# Side-chain changes in a minibinder against a *Prevotella bivia* transcriptional regulator

The target was a transcriptional regulator from *Prevotella bivia*, or possibly one domain of it. The site comprised helices near its amino terminus, an adjoining loop and part of its carboxy-terminal region.

Target sequence: MLYDKEIIYVLLEAGSEGLSAKKISRHVHNSRNTLFNPISFNDVYREVKSYLRTNSRTELSIIKKIGKGLYCINNNVNDSRQLLFEFKDAITSESKSNGDELLLKLF

Starting sequence of the 70-residue, three-helix binder: MREALEALPGMSPSEQVRSLRRIMRAHRRFVERLNREGSLPGILREDKVAENQRTYDGLKALLRRAEAAQ

This is the structural model for those sequences.
């Protein structure tokens, strides 16, 4: 998934109060958007909504729909520490995914 | 802005200086807007700050090199 690690990370930081899809999308967009490789907020929002819908369908899903359009991590079935650890690992290994690092290396 | 970076190797040093100054002004405005409007949680915010600093440092190094070559 394009933004799955950022979405999970944003939700882990937000805790049990959760966030709306739009707020999650703003955080994801701010994280991935760059001057040299800009991305569309509307595209991020569409992808975030799709990810949240797909991953909050059951009691076994990693995301819980709290109500009033809010989502949080489903603590009943996931170890939040383990998810954060896996995320830090993924962030560490993704340095070339945005393209800015590659462009700077050309110069 | 990516196109502007990719065009730099084909420019003269004086053209590079002008283009890099324009790019650096755009980068400063981008960072200022992000800081003013941005909400990023903890580690994502720290990573973004570091990314923006690396970009600034790289652009400054390119500008210094182009200025020396004029």
């Amino acid at each position: 998934m394009l933004y799955d690690k950022e979405i999970i990370y944003v939700l882990l930081e937000a805790g049990s109060e959760g966030l709306s899809a739009k707020k999650i999308s703003r955080h994801v967009h701010n994280s991935r958007n760059t001057l040299f490789n800009p991305i569309s907020f509307n595209d991020v929002y569409r992808e975030v909504k799709s990810y949240l819908r797909t991953n909050s369908r059951t009691e076994l899903s990693i995301i819980k729909k709290i109500g009033k359009g809010l989502y949080c991590i489903n603590n009943n079935v996931n170890d939040s520490r383990q998810l954060l650890f896996e995320f830090k690992d993924a962030i560490t290994s993704e340095s070339k995914s945005n393209g800015d690092e590659l462009l700077l290396k050309l110069f | 802005m990516r196109e502007a970076l990719e065009a730099l190797p084909g420019m003269s040093p004086s053209e590079q200086v002008r283009s890099l100054r324009r790019i650096m002004r755009a980068h400063r405005r981008f960072v200022e807007r992000l800081n003013r409007e941005g909400s990023l949680p903890g580690i994502l915010r720290e990573d973004k700050v570091a990314e923006n600093q690396r970009t600034y440092d790289g652009l400054k190094a390119l500008l210094r090199r182009a200025e020396a070559a004029q």

All structures and effects on binding described here were computed by structure prediction, and none was measured in the laboratory. Each variant was compared with its parent sequence, the best design at that point, and its changes were discarded unless stated otherwise.

## The outer helices

The first variant, E6P with L62P, amounted to a large downgrade in predicted binding. Binder Glu6 had made no steady contact, whereas Leu62 had rested against target Phe107. The variant could not be placed reliably on the target, plausibly because proline, which lacks a backbone amide hydrogen, disrupted the first helix, the third or both.

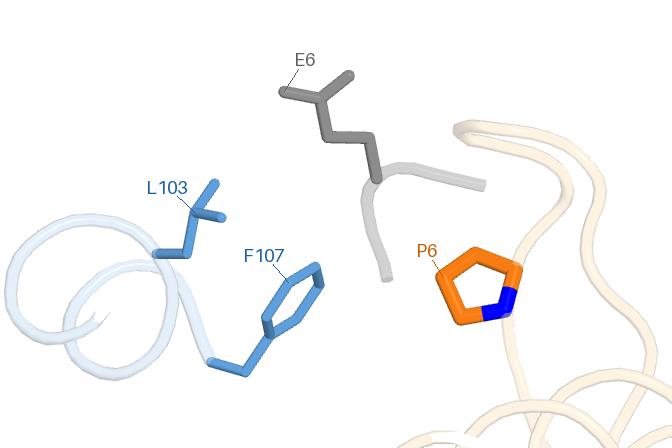
E6P near target Leu103 and Phe107, with the old side chain gray, the new one orange and target residues blue. These views use one predicted model apiece and draw its polar contacts as dashes; only those that persist from model to model count as bonds in the text.

Compared with the parent sequence, the binder carrying I43A showed a gain in predicted affinity. Alanine kept the packing against target Tyr9 and added a backbone hydrogen bond to it, suggesting that a smaller side chain let the start of the third helix settle more favorably. I43A was carried forward.

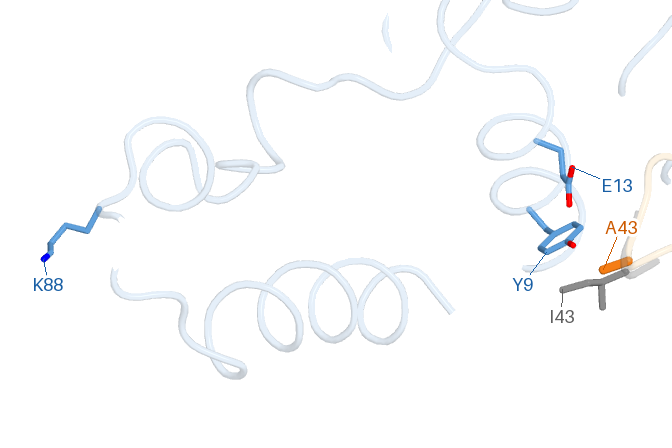
I43A beside target Tyr9, Glu13 and Lys88.

## The second helix, the following loop and the amino terminus

In the presence of F30I and A43L, modelled binding appeared greatly diminished. Phe30, in the binder's second helix, had covered target Thr34 and Leu35, while Ala43 had engaged target Tyr9. No dependable complex emerged. Isoleucine may have been a poor substitute for the broad aromatic ring, although the changes were not separated.

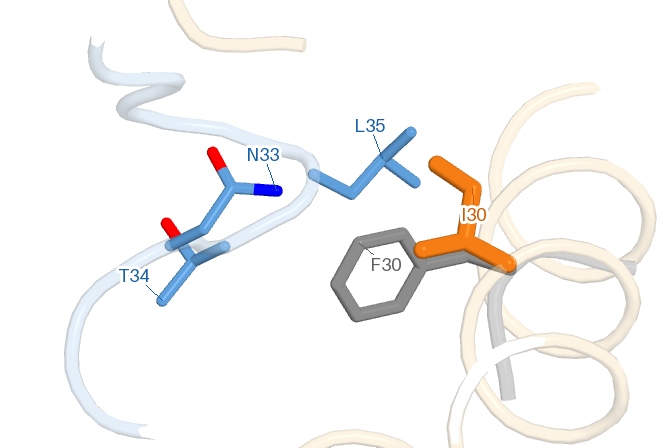
F30I overlaid on the earlier pose, near target Asn33, Thr34 and Leu35.

S39T with T55W left the binder's predicted hold about as it was. Thr39 preserved the loop's backbone hydrogen bond to target His27, and Trp55 reached from the third helix to target Leu102 and Leu103 as well as Phe36. Target Phe36 gained binder His27 as a partner but lost Arg2. The wider hydrophobic contact brought no evident net benefit.

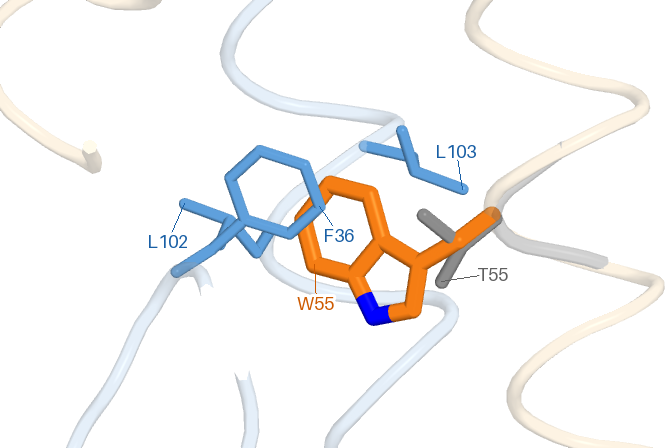
T55W with target Phe36, Leu102 and Leu103.

L5K with L40I is best regarded as a severe downgrade to computed binding. In the first helix, charged Lys5 gave up leucine's packing against target Phe36. In the loop, Ile40 retained target Asn30 and Ser31 but lost His27. Binder Met1, Arg2 and Pro41 also shed contacts, which new ones from Gly42 and Leu44 apparently did not offset.

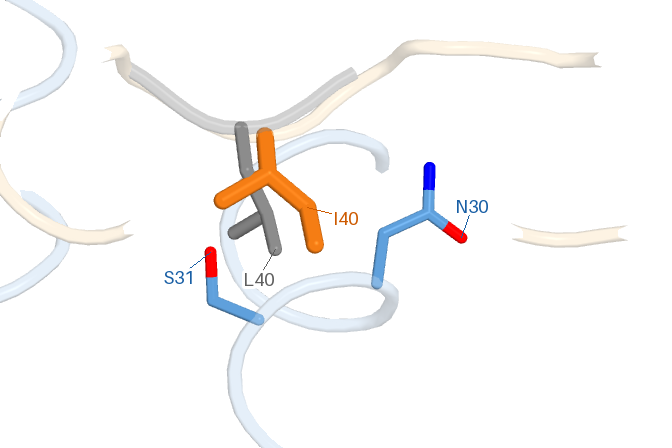
L40I with target Asn30 and Ser31.

Relative to the parent sequence, the binder carrying M1L and S39G showed a large loss of predicted affinity. Leu1 still lay against target Leu35 and Phe36, and the backbone hydrogen bond from position 39 moved from target His27 to Asn30. These modest differences did not explain the loss.

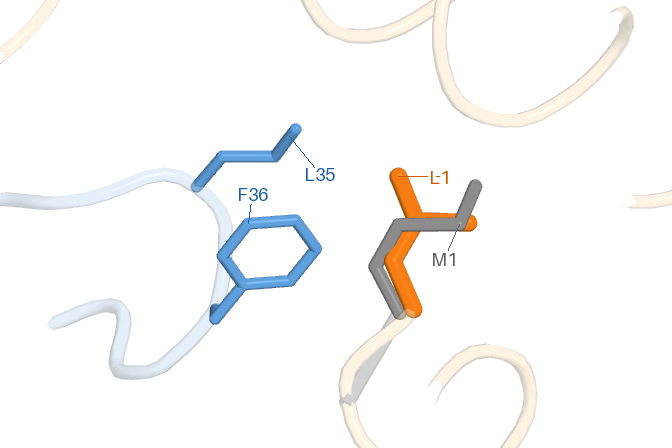
M1L beside target Leu35 and Phe36.

With R2K and A26R present, modelled binding appeared diminished. Binder Arg2 had packed against target Phe36 and hydrogen-bonded to Asn37, whereas lysine met target Leu102 instead. In the second helix, Arg26 only grazed target Leu35, where alanine had fitted closely. Either change could have weakened the grip on the target loop.

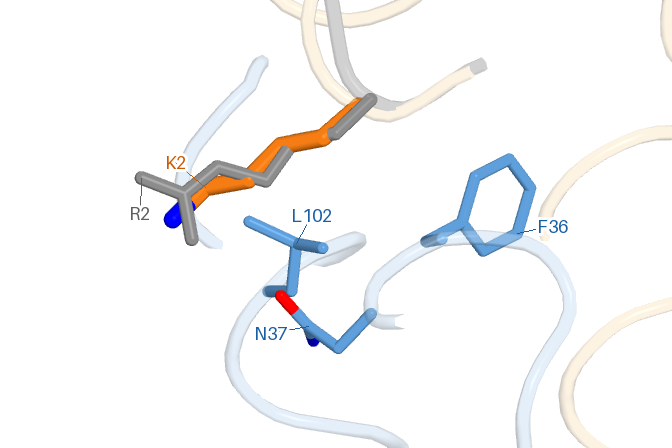
R2K with target Phe36, Asn37 and Leu102.

R2H with H27Y left the predicted hold far looser, with no trustworthy bound arrangement. Histidine may have been too short to reproduce the contacts of Arg2 with target Phe36 and Asn37. Tyrosine also added bulk where binder His27 had only brushed target Leu35, so the cause remained ambiguous.

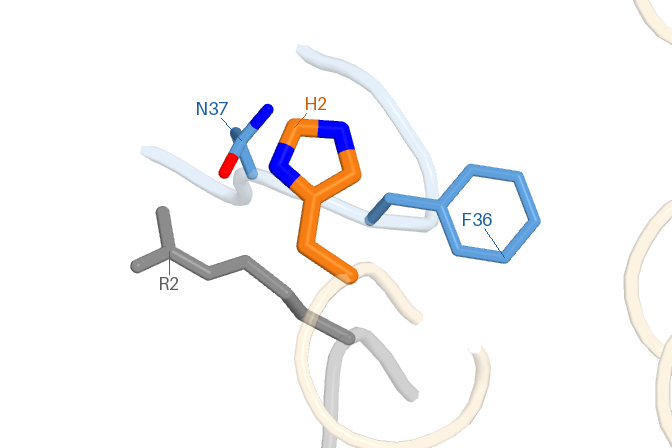
R2H overlaid on the earlier pose, near target Phe36 and Asn37.

L34Y with L40A represented a major downgrade in expected binding. Tyr34, in the second helix, maintained contact with target Asn30. Ala40, however, scarcely reached target His27, whereas leucine had spanned His27, Asn30 and Ser31. A methyl group was probably too small to cover this helical surface.

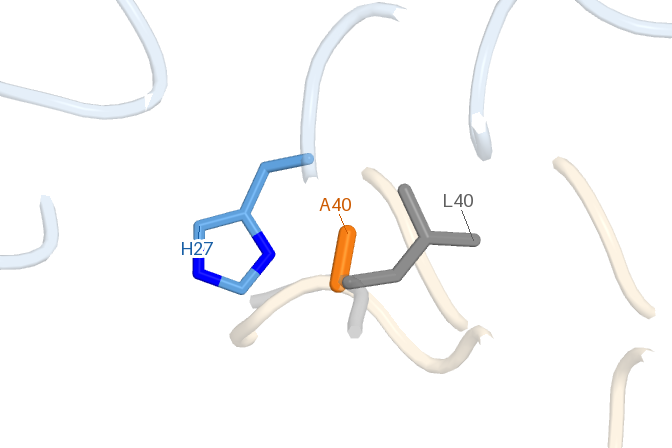
L40A beside target His27.

Against the parent sequence, the binder carrying S39G and A43L showed essentially no change in predicted affinity. The backbone bond from position 39 again shifted to target Asn30, while Leu43 kept both interactions with target Tyr9 and added packing against Lys88. This tolerance suggested that M1L and F30I had been the more damaging members of their earlier pairs.

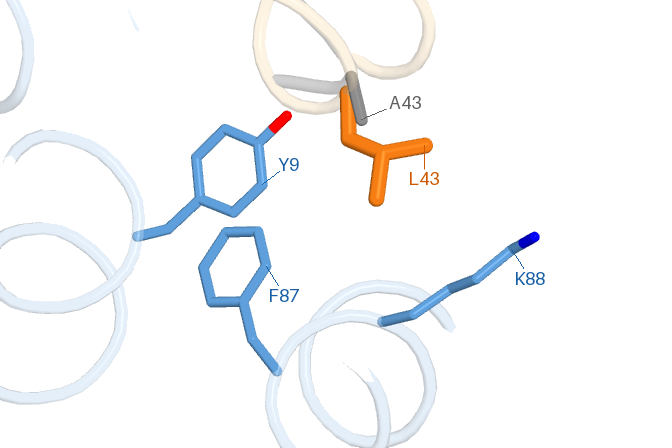
A43L with target Tyr9, Phe87 and Lys88.

In the presence of L34I and L40Y, computed binding appeared sharply reduced. Ile34 lost steady contact with target Asn30, and Tyr40 merely skimmed target His27, although binder Lys48 gained a hydrogen bond to the Asn30 backbone. A large ring seemed no better able than alanine to reproduce the fit of Leu40.

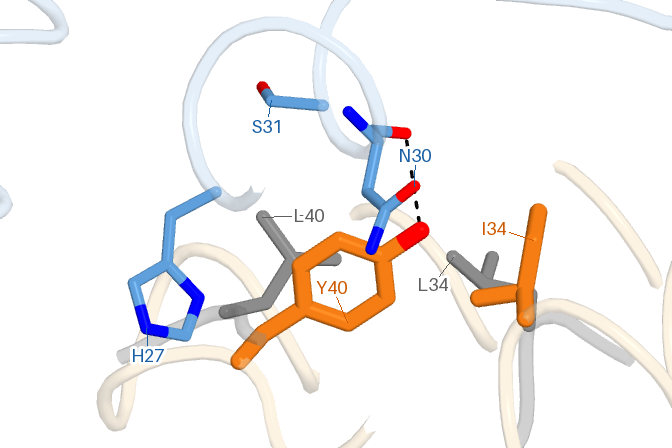
L40Y and L34I with target His27, Asn30 and Ser31.

L40K alone left the modelled hold much looser, and the binder had no reliable placement. This variant isolated position 40. Although target His27, Asn30 and Ser31 are polar, they apparently offered a surface better suited to leucine's compact hydrocarbon than to a charge that is costly to bury.

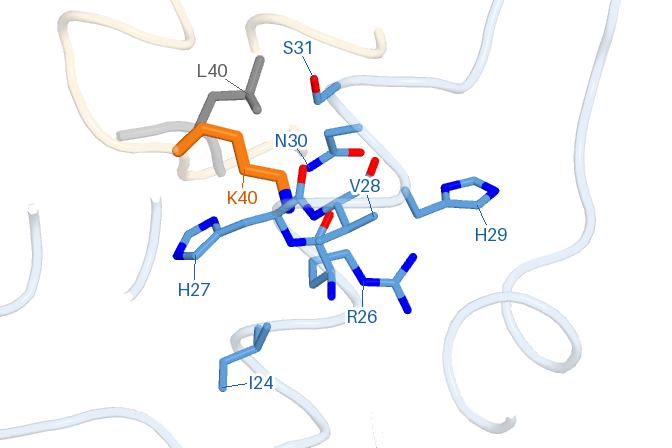
L40K overlaid on the earlier pose, near target His27, Asn30 and Ser31.

## The third helix and its neighbors

I23V with L59V can be read as a large downgrade to predicted binding. Binder Ile23 and Leu59 had converged on target Phe36 from the second and third helices. No convincing complex formed once both were shortened, perhaps because the pocket around that ring, or the binder's own core, was underfilled.

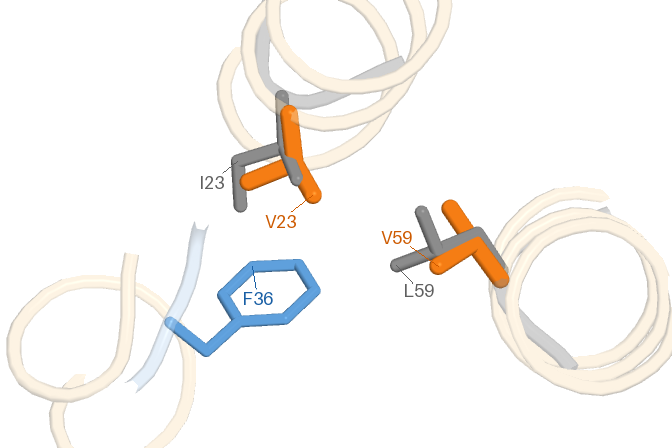
L59V and I23V overlaid on the earlier pose, near target Phe36.

Compared with the parent sequence, the binder carrying E51R showed a steep loss of computed affinity and could not be positioned with confidence. Glu51 had only lightly touched target Ser31 and Thr34, so its contacts offered little explanation. Added bulk or reversed charge may have been responsible.

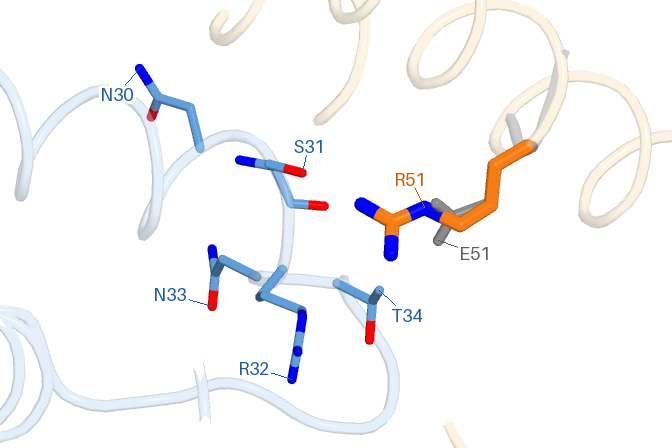
E51R overlaid on the earlier pose, near target Asn30 through Thr34.

With S39G and D47Q present, predicted binding appeared enhanced. Gly39 retained the backbone bond to target His27, and Gln47 made glancing contact with target Ile91, where aspartate had had no steady partner. Removing a negative charge near acidic target residues may have helped, but neither change was tested alone. Both were carried forward.

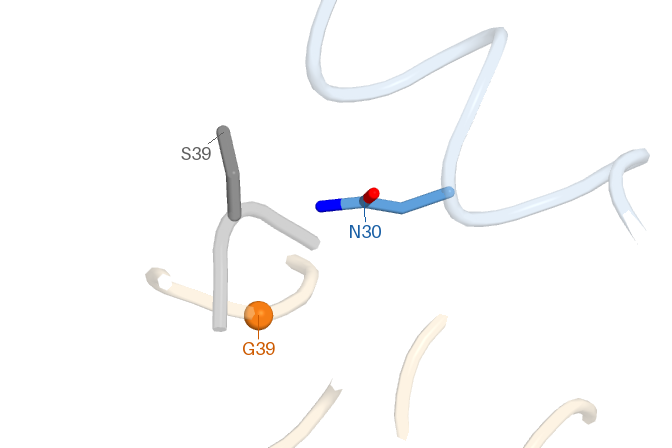
S39G beside target Asn30.

L34I with Q47R left the predicted hold tighter, and both entered the parent sequence. Arg47 formed salt bridges with target Glu6 and Glu94 and lay against Ile91, plausibly outweighing repulsion from nearby target Arg32. This time Ile34 kept contact with target Asn30. Binder His27, Phe30 and Lys48 gained interactions with target Leu35, Asn33 and Asn30, respectively, while Gly39 lost its backbone bond. The salt bridges offered the likeliest explanation, though a contribution from L34I could not be excluded.

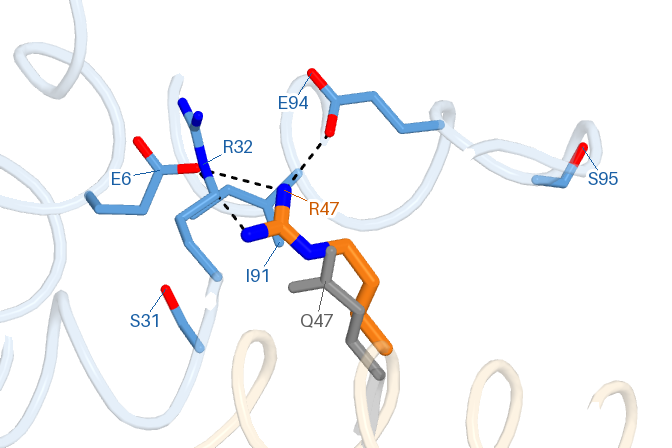
Q47R among target Glu6, Arg32, Ile91 and Glu94.

G39Q with A43D constituted a severe downgrade in modelled binding, yielding no credible bound structure. Gly39 had barely met target His27 and Asn30, while Ala43 had nestled against target Tyr9 and Lys88. Burying aspartate there may have been costly despite the nearby lysine, or glutamine may have constrained the binder's loop.

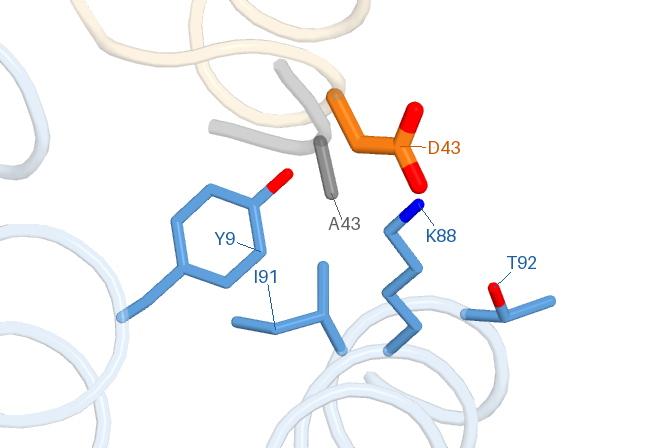
A43D with target Tyr9, Lys88, Ile91 and Thr92.

Relative to the parent sequence, the binder carrying E51D showed a loss of predicted affinity. Glutamate had grazed target Thr34, whereas aspartate lay against target Ser95 and Lys96, close to the like charge of Asp100. Binder Arg2, His27 and Phe30 lost contacts with the target loop. Repulsion and these losses probably outweighed new interactions from binder Glu6, Pro9 and Gly39.

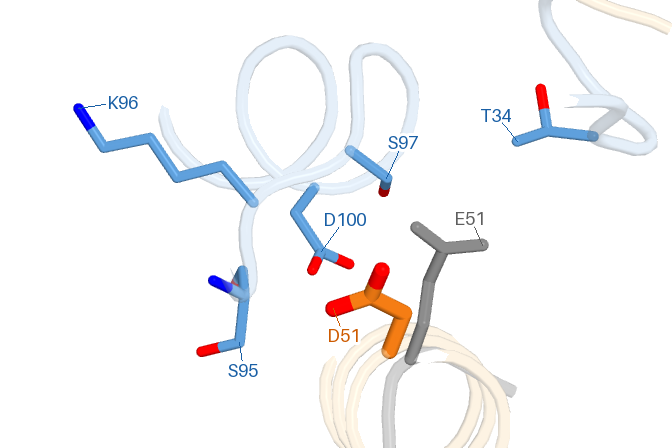
E51D with target Thr34, Ser95, Lys96 and Asp100.

In the presence of P41Y and R65Y, computed binding appeared diminished. Tyr41 kept proline's contacts with target Val10, Glu13 and His27, but Tyr65 lost arginine's hydrogen bond to the backbone of target Phe107. Binder Gly39 and Thr55 gained interactions, while Leu40 parted from target His27 and Lys48 lost its bond to the target Ser31 backbone. The missing bonds or a less rigid binder loop could have accounted for the decline.

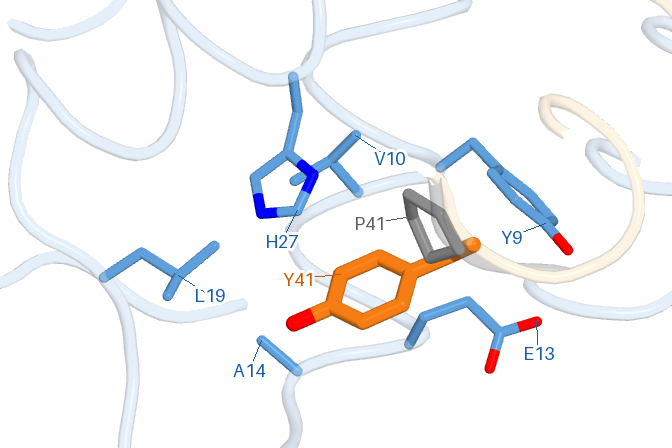
P41Y with target Val10, Glu13 and His27.

## The interface as a whole

The best design combined L34I, S39G, I43A and D47R, the last reached by way of glutamine. It was predicted to bind far better than the starting design, through a confidently modelled interface.

Final sequence: MREALEALPGMSPSEQVRSLRRIMRAHRRFVERINREGGLPGALRERKVAENQRTYDGLKALLRRAEAAQ

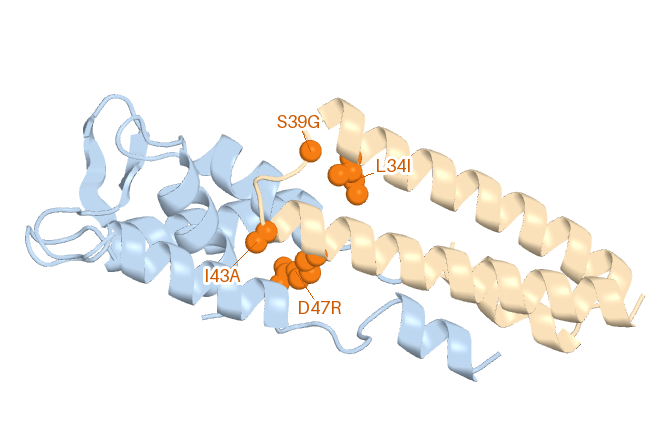
The final complex, with the target pale blue, the binder pale orange and side chains differing from the start shown as orange spheres.

The predictions favored a largely hydrophobic enclosure for target Leu35 and Phe36, built from binder Met1, Leu5, Ile23, His27, Phe30 and Leu59, with Arg2 adding a hydrogen bond to target Asn37. Against the target's amino-terminal helices, they favored leucine at position 40, proline at 41 and alanine at 43, although leucine at 43 was tolerated alongside Gly39. Long, basic side chains completed the interface: Arg47 paired with target Glu6 and Glu94, Arg54 with target Glu101, and Lys48 and Arg65 with the target backbone.

Single changes argued against lysine at binder position 40 and against replacing Glu51 with arginine or aspartate. With less certainty, paired changes disfavored other replacements of Leu40, prolines at helical positions 6 and 62, charges at 5 or 43, smaller side chains at 23, 30 and 59, and the loss of Met1, Arg2, Pro41 or Arg65.